Side-chain substitutions in a minibinder modelled against a flavin reductase

The target is a flavin reductase from Bacilli: MNERLFRDAMGRFATGITVVSMYDDAKPIGMTVNAFMSVSLKPMLLAVSIGDHASMYHKLEIGKPFGVSMLRDSQKDLSLYFADQIDLPDHAFEFIDQSGVPVIKDALANVSCEVVDQFEAGDHIIFIGKVIDIHVNDGEPIIYYASKYRYLKEE

The starting design is an 89-residue minibinder: VSESERYLAELYKRANSPRLSGEQRARAKRRLLANAYRVADGEQGSEDSVVLDEQFGASADDLSPEQRAAGEALLRALEANPDFRRAAR

The two are predicted to dock like this:
Amino acid sequence: MNERLFRDAMGRFATGITVVSMYDDAKPIGMTVNAFMSVSLKPMLLAVSIGDHASMYHKLEIGKPFGVSMLRDSQKDLSLYFADQIDLPDHAFEFIDQSGVPVIKDALANVSCEVVDQFEAGDHIIFIGKVIDIHVNDGEPIIYYASKYRYLKEE
Amino acid sequence: VSESERYLAELYKRANSPRLSGEQRARAKRRLLANAYRVADGEQGSEDSVVLDEQFGASADDLSPEQRAAGEALLRALEANPDFRRAAR
Repeated sequence: MNERLFRDAMGRFATGITVVSMYDDAKPIGMTVNAFMSVSLKPMLLAVSIGDHASMYHKLEIGKPFGVSMLRDSQKDLSLYFADQIDLPDHAFEFIDQSGVPVIKDALANVSCEVVDQFEAGDHIIFIGKVIDIHVNDGEPIIYYASKYRYLKEE
Repeated sequence: VSESERYLAELYKRANSPRLSGEQRARAKRRLLANAYRVADGEQGSEDSVVLDEQFGASADDLSPEQRAAGEALLRALEANPDFRRAAR
């Protein structure tokens, strides 16, 4: 099976972009994730898929709190930063504490979760998060489609 | 410089940044070589492939010796190209 074709097909599914975050020895850490989905309303559950190349693969576990920040149109640099592609100056962004987890100040939405289940899926783990807090802001998302950052079109 | 070459230039710049730790630099170099192979193999890359690379991992550790050689050959050719050197500065 051709990995290039698989990546091309997956890129045809346009997504928002999230940063998944947690405290690691009281220090906030994060990584860029677009493999995010809502799962359930009763109870409120979401899922994120984390690859075995990422440190969070080894640090998230059942009972661990984590945050999901849905990035806004002005936050492309954070997507690049949390994918380890660029450096950012001190104070270029701020983590804030939301119900015991770090989340990104002024993201489009910030969701606080606790891991309640996980499933090995090839070279990834799917973590199921039970939602414990939500904050939503007005604004527009940054979109990822066909390996490019995209923005919603005004009418 | 093509979109694929522009992304390689950004990866090259990252891999040669004086601010990286040794571990960060090694990771950046593995990502660079993996993407150089993809371009050498005919992938139509974008300057923003970074999200998929973070999601799926992009490392030269996953390449065969032949695939590494193809990626390295492309990088040597690009390093000789003044337009690429300017983009990667």

The binder's third helix lies across a site that includes the target's Phe6, Arg7, Thr32, Asn34, His124, Tyr144 and Tyr149. Arginines from its first and second helices meet the target stretch from Ala83 to Asp87. All structures here are computed, and every statement about binding is a prediction drawn from a modelled interface rather than a measurement. Each trial alters the current lead, initially the starting design, and is compared with it.

Trial 1, R27L, replaces a second-helix arginine that forms a salt bridge with target Asp84. The result is a large predicted loss, and the binder has no reliable placement. Leucine cannot pair with a carboxylate, which suggests that this charge pair helps anchor the complex.

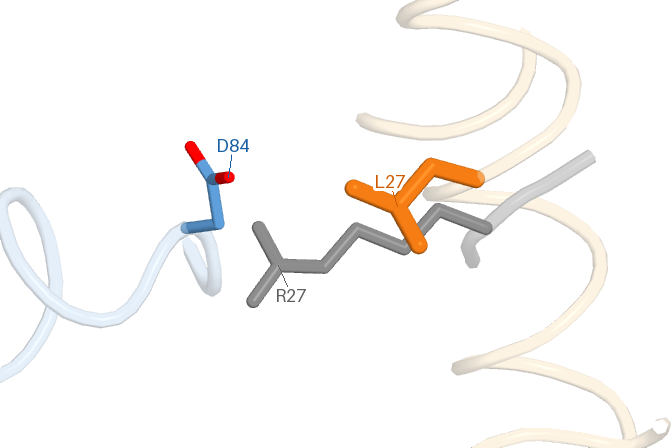
R27L beside target Asp84, with the old side chain gray, the new one orange and target residues blue, as in the other close-ups. Here and below, any dashes link polar atoms that lie close in one sampled model; the text goes by what most predictions agree on, which may be fewer bonds.

Trial 2, G57V, adds a side chain just after the third helix, where glycine grazes target His53. It is predicted to be strongly deleterious, leaving the binding mode uncertain. A branched, nonpolar residue may suit neither this loop nor its polar surroundings.

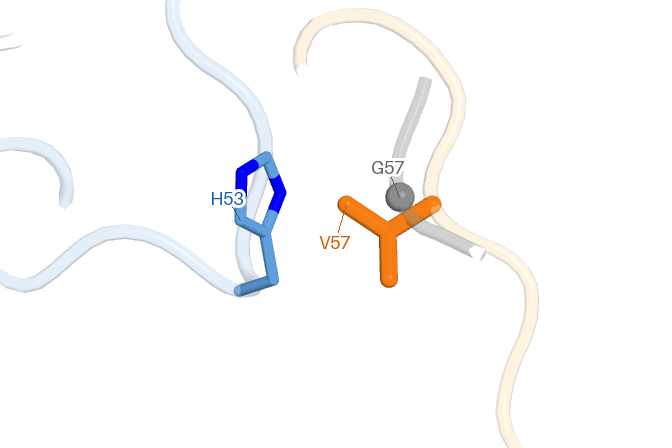
G57V near target His53.

Trial 3 combines E3A+D41N+V51I. Binder Glu3 and Asp41 form salt bridges with target Lys148 and Arg4 respectively, while Val51 packs against target Thr32, Asn34, Tyr144 and Tyr149. A large predicted loss follows, without a dependable structure. Lost charge pairing or crowding around position 51 could each be responsible.

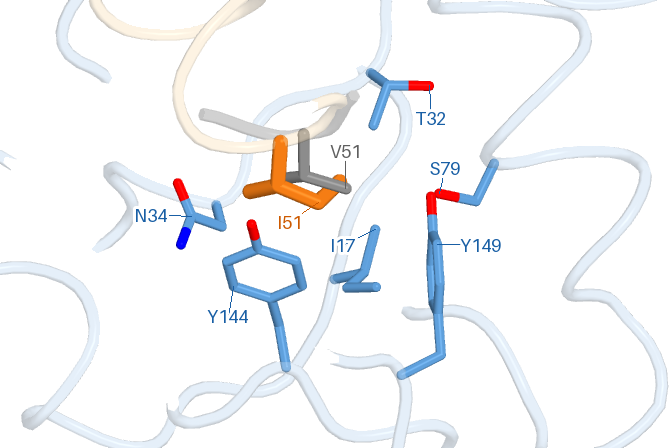
V51I among target Thr32, Asn34, Tyr144 and Tyr149.

Trial 4, R14F, changes a first-helix arginine that pairs with target Asp84 and Asp87, hydrogen-bonds to the Asp84 backbone and rests on Gln85 and Ile86. The substitution is predicted to be deleterious. Phenylalanine packs along the same loop but makes none of the polar bonds. New bonds elsewhere, including one from binder Ser17 to target Asp87, apparently do not compensate, so this acidic loop seems to favor a positive partner.

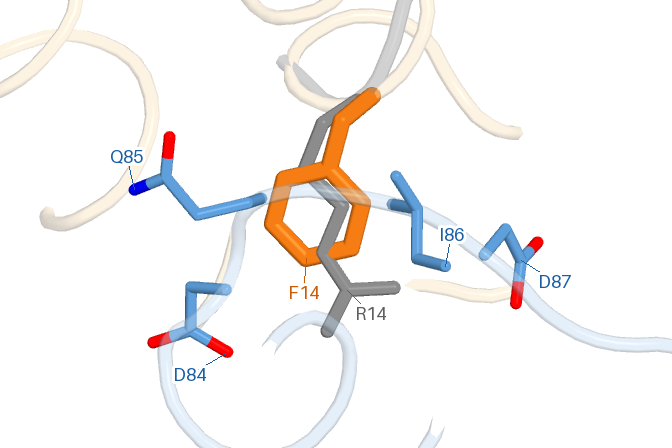
R14F against target Asp84, Gln85, Ile86 and Asp87, with the old binder laid onto the new pose.

In trial 5, L11W+E43K+F56Y, the original leucine brushes target Gln85, the glutamate lies against target Arg4, and the phenylalanine packs on target Phe6. The set is predicted to be strongly deleterious, and no clear arrangement emerges. Lysine could repel Arg4, but the tryptophan's bulk and the tyrosine's hydroxyl are also possible causes.

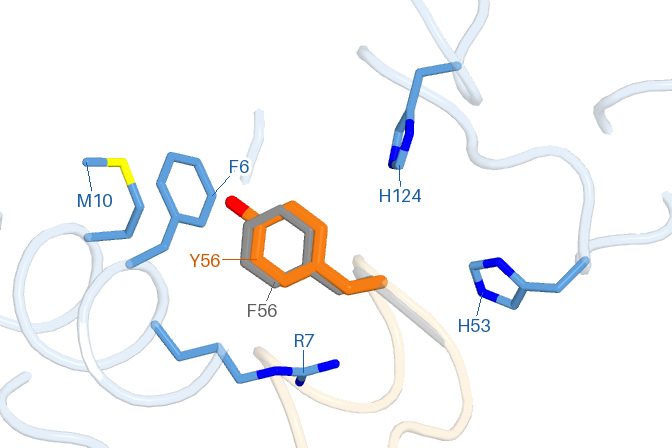
F56Y near target Phe6, Arg7 and Met10.

Trial 6, D48Y, alters a third-helix aspartate that packs on target Tyr149 and hydrogen-bonds through its backbone to target Tyr144. This gives a predicted loss, with the binder's position in doubt. A large ring may fit poorly here, and it removes a negative charge near target Lys76 and Lys148.

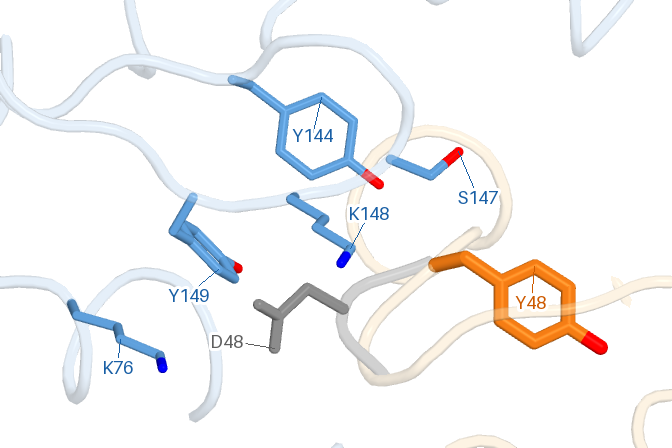
D48Y near target Lys76, Tyr144, Lys148 and Tyr149.

Trial 7, L52E, replaces a third-helix leucine that packs on target Tyr144. It brings a predicted gain and becomes the current lead. Glutamate keeps that packing, forms a salt bridge with target Arg7, and hydrogen-bonds to target Ser147 and, through its backbone, to Tyr144. Binder Phe56 also reaches target Met10, although Val50 leaves target Tyr149. The likely advantage is a polar tip that engages groups leucine cannot.

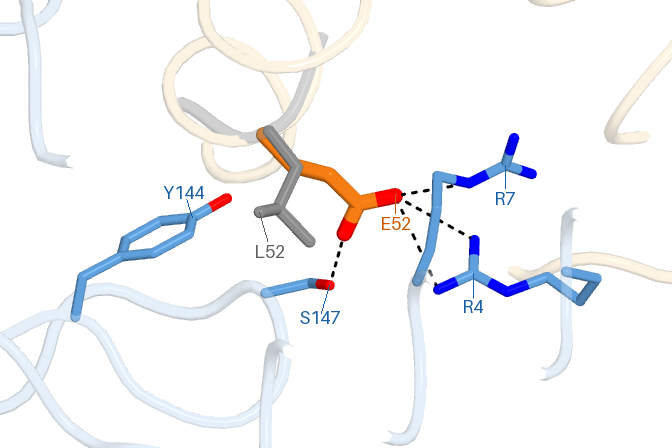
L52E with target Arg4, Arg7, Tyr144 and Ser147.

Trial 8 is V51I+Q67E. The valine sits against target Asn34, Tyr144 and Tyr149, whereas the fourth-helix glutamine has no lasting target contact. The pair is predicted to be strongly deleterious and yields no trustworthy complex. Isoleucine has now appeared in two unfavorable variants, suggesting little spare room at position 51, though neither tests it alone.

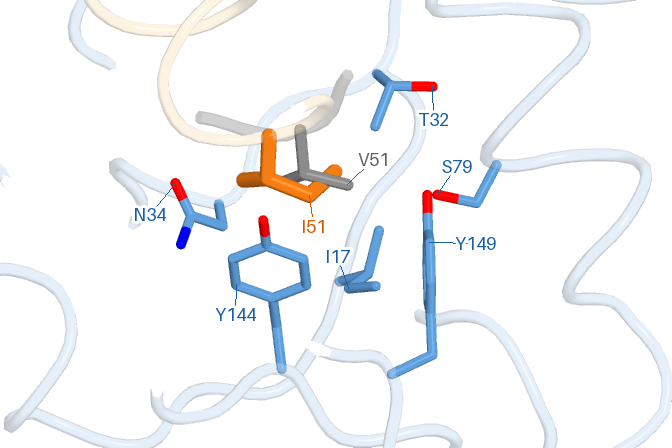
V51I facing target Thr32, Asn34, Tyr144 and Tyr149.

Trial 9, E43L+V51H, changes the same valine along with a loop glutamate that now touches target Arg4 and pairs with target Arg7. The outcome is a large predicted loss, with the docking unresolved. Leucine gives up the salt bridge and histidine may overfill the valine's niche, but their effects cannot be separated.

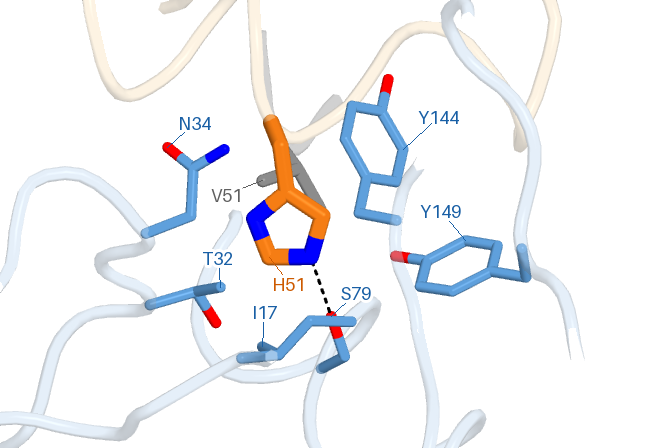
V51H among target Thr32, Asn34, Tyr144 and Tyr149.

Trial 10, E43Y+E54L+F56S, again replaces the glutamate beside target Arg4 and Arg7. Binder Glu54 packs on target Ala83 and bonds through its backbone to target His53, while Phe56 covers target Phe6, Arg7 and Met10. Together they are predicted to be strongly deleterious, and the model cannot place the binder securely. Serine would expose a hydrophobic patch, and the other substitutions remove charges, so several explanations fit.

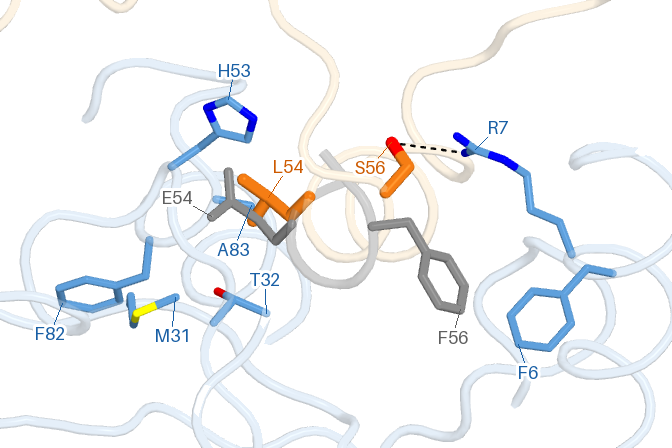
E54L and F56S near target Phe6, Arg7, Met31, His53 and Ala83.

Trial 11, E52L+F56N, replaces the glutamate that engages target Arg7, Tyr144 and Ser147, and the ring lying over target Phe6 and Met10. A large predicted loss results, with no settled orientation. Reverting to leucine undoes the gain of trial 7, and a small polar asparagine is probably a poor cover for the hydrophobic patch.

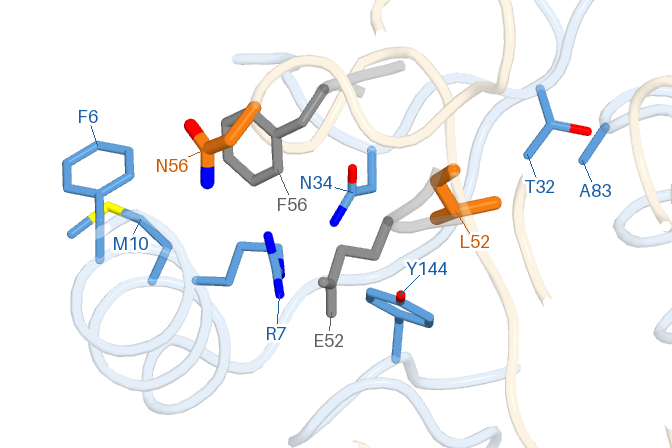
E52L and F56N near target Phe6, Arg7, Met10 and Tyr144.

Trial 12, R31N, shortens a second-helix arginine that hydrogen-bonds to target Gln85 and to the backbone of Ala83 and Asp84. This substitution alone produces a large predicted loss and an ill-defined complex. Asparagine can also donate hydrogen bonds, but it probably lacks the necessary reach.

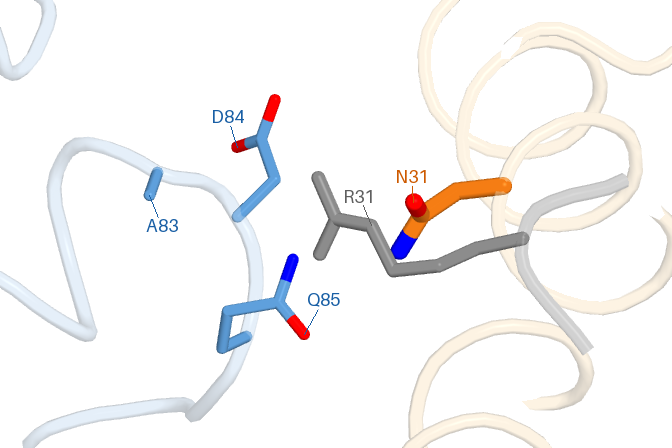
R31N opposite target Ala83, Asp84 and Gln85.

Trial 13, S49M, enlarges a third-helix serine that only skims target Tyr144 and Ser147. It is predicted to be strongly deleterious in this lead, and the fit becomes uncertain. The serine's faint contacts do not explain so large an effect.

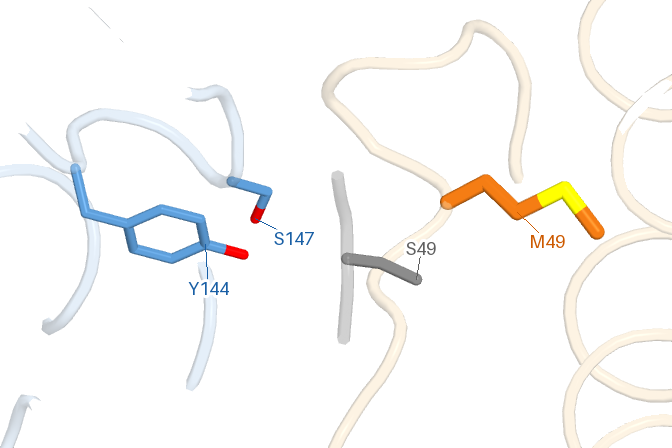
S49M near target Tyr144 and Ser147, with the variant laid onto the earlier design's pose.

Trial 14, E52I+L78F, changes the glutamate bonded to target Arg7 and Ser147, together with a fourth-helix leucine that has no regular target contact. The predicted loss is large, and no convincing structure is obtained. This agrees with a preference for polarity at position 52, although the phenylalanine might also disturb the binder's fold.

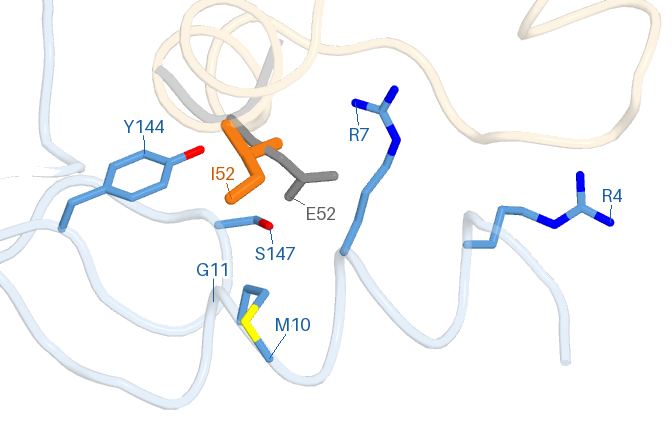
E52I near target Arg7, Met10, Tyr144 and Ser147.

Trial 15, E54Q+G57Q, replaces the glutamate contacting target His53 and Ala83 and the glycine at the edge of His53. The pair is predicted to be beneficial and is carried forward. Binder Gln54 stays on Ala83 and hydrogen-bonds to the backbone of target Thr32 and Phe82. Binder Gln57 packs on target Gly51, His53 and His124, and hydrogen-bonds to target Asp52, His53 and Asp123, largely through their backbones. Amides can donate to carbonyl oxygens, as charged glutamate and valine side chains cannot, which may explain the gain. Neither substitution can be credited alone, but position 57 evidently has room for a flexible polar residue.

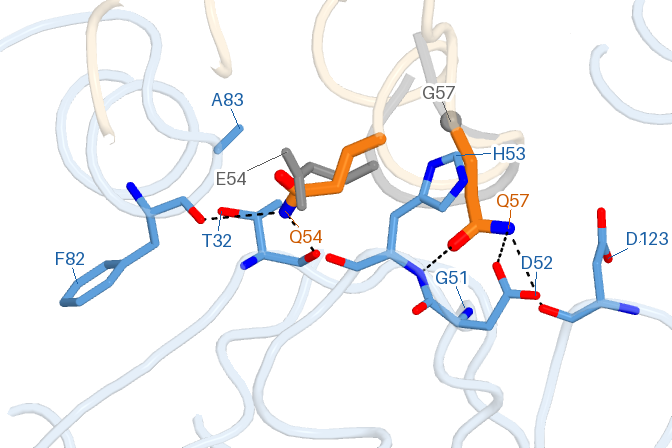
E54Q and G57Q with target Thr32, Asp52, His53, Phe82, Ala83 and Asp123.

Trial 16, R89Q, changes the binder's last residue, which makes no sustained contact with the target. The outcome is a predicted gain, and the variant becomes the current lead. Glutamine is equally uninvolved, although binder Ser46 now meets target Ser147 and Lys148. The contacts offer no direct explanation for this distant effect.

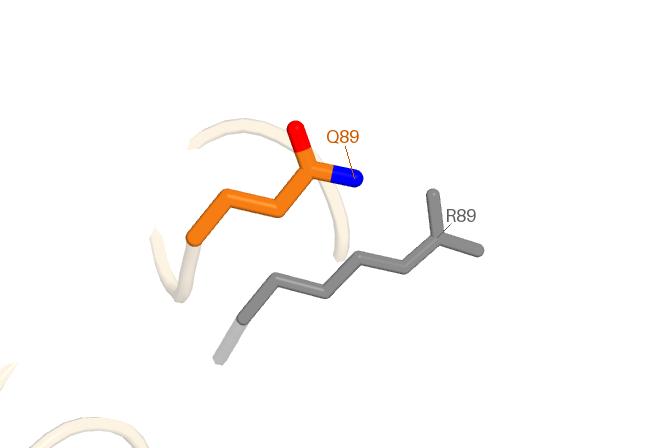
R89Q, with no target residue close enough to be drawn.

Trial 17 combines G45V+S49M+E52Q. The loop glycine has no consistent target contact, the serine skims target Tyr144 and Ser147, and the glutamate engages both of these and target Arg7. The set is predicted to be beneficial and is retained. Binder Gln52 exchanges the salt bridge for a hydrogen bond to the Arg7 backbone and keeps its other bonds, so polarity seems to matter more than charge. Binder Glu47 gains packing on target Leu80 and Gln85, while Val45 stays clear and Met49 makes only faint contact. Methionine, deleterious alone in trial 13, is tolerated in this changed background for reasons the contacts do not reveal.

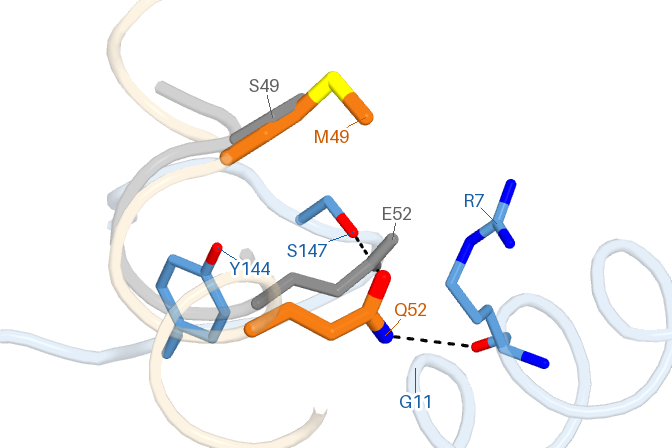
E52Q and S49M with target Arg7, Gly11, Tyr144 and Ser147.

Trial 18, F56M, replaces the ring packed on target Phe6, Arg7 and Met10. It is predicted to be neutral, and the current lead keeps phenylalanine. Methionine covers the same residues, suggesting that hydrophobic bulk is sufficient and aromaticity is optional.

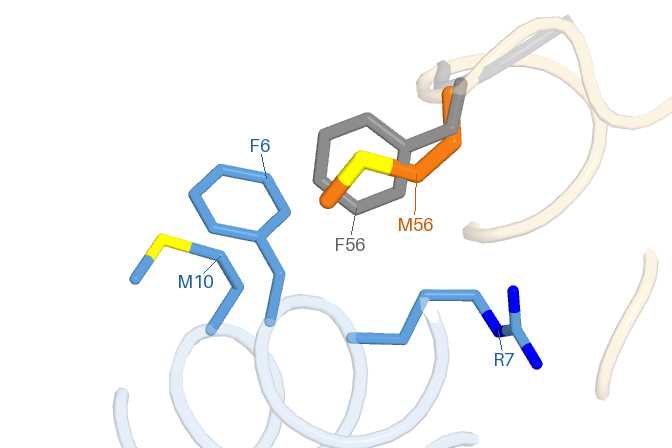
F56M against target Phe6, Arg7 and Met10.

The best design is the lead from trial 17, which carries G45V+S49M+L52Q+E54Q+G57Q+R89Q and shows a large predicted gain over the start, with a confidently modelled interface.

Its sequence is: VSESERYLAELYKRANSPRLSGEQRARAKRRLLANAYRVADGEQVSEDMVVQDQQFQASADDLSPEQRAAGEALLRALEANPDFRRAAQ

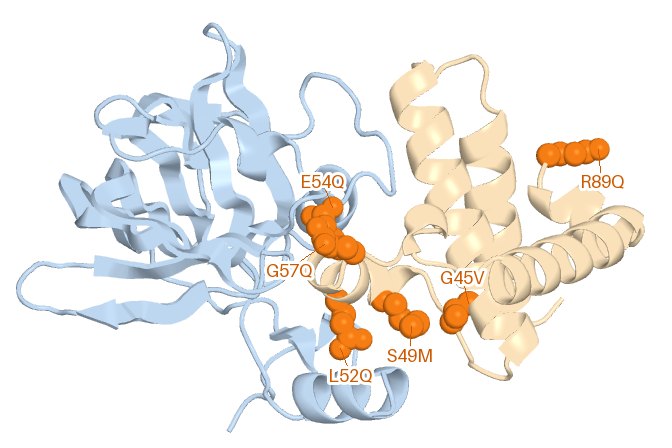
The final complex, with the target pale blue, the binder pale orange and side chains that differ from the start shown as orange spheres.

For this target, the predictions favor arginines at binder positions 14, 27 and 31, whose charge and reach suit the target stretch from Ala83 to Asp87. Each was less favorable when replaced alone. They also favor keeping binder Asp48, which in the final model pairs with target Lys76 and rests on Tyr149. Binder Glu43 and Glu3 complement the target's Arg4, Arg7 and Lys148, though they were changed only in combinations.

Along the third helix and the loop after it, the predictions favor a compact valine at binder position 51, glutamate or glutamine at 52, and phenylalanine or methionine at 56 over target Phe6 and Met10. Glutamines at 54 and 57 are favored as a pair, both bonding to the target's backbone. The choices to avoid are tyrosine at 48, valine at 57 and hydrophobic residues at 52, and, on evidence from combined substitutions only, larger residues at 51 and small polar ones at 56.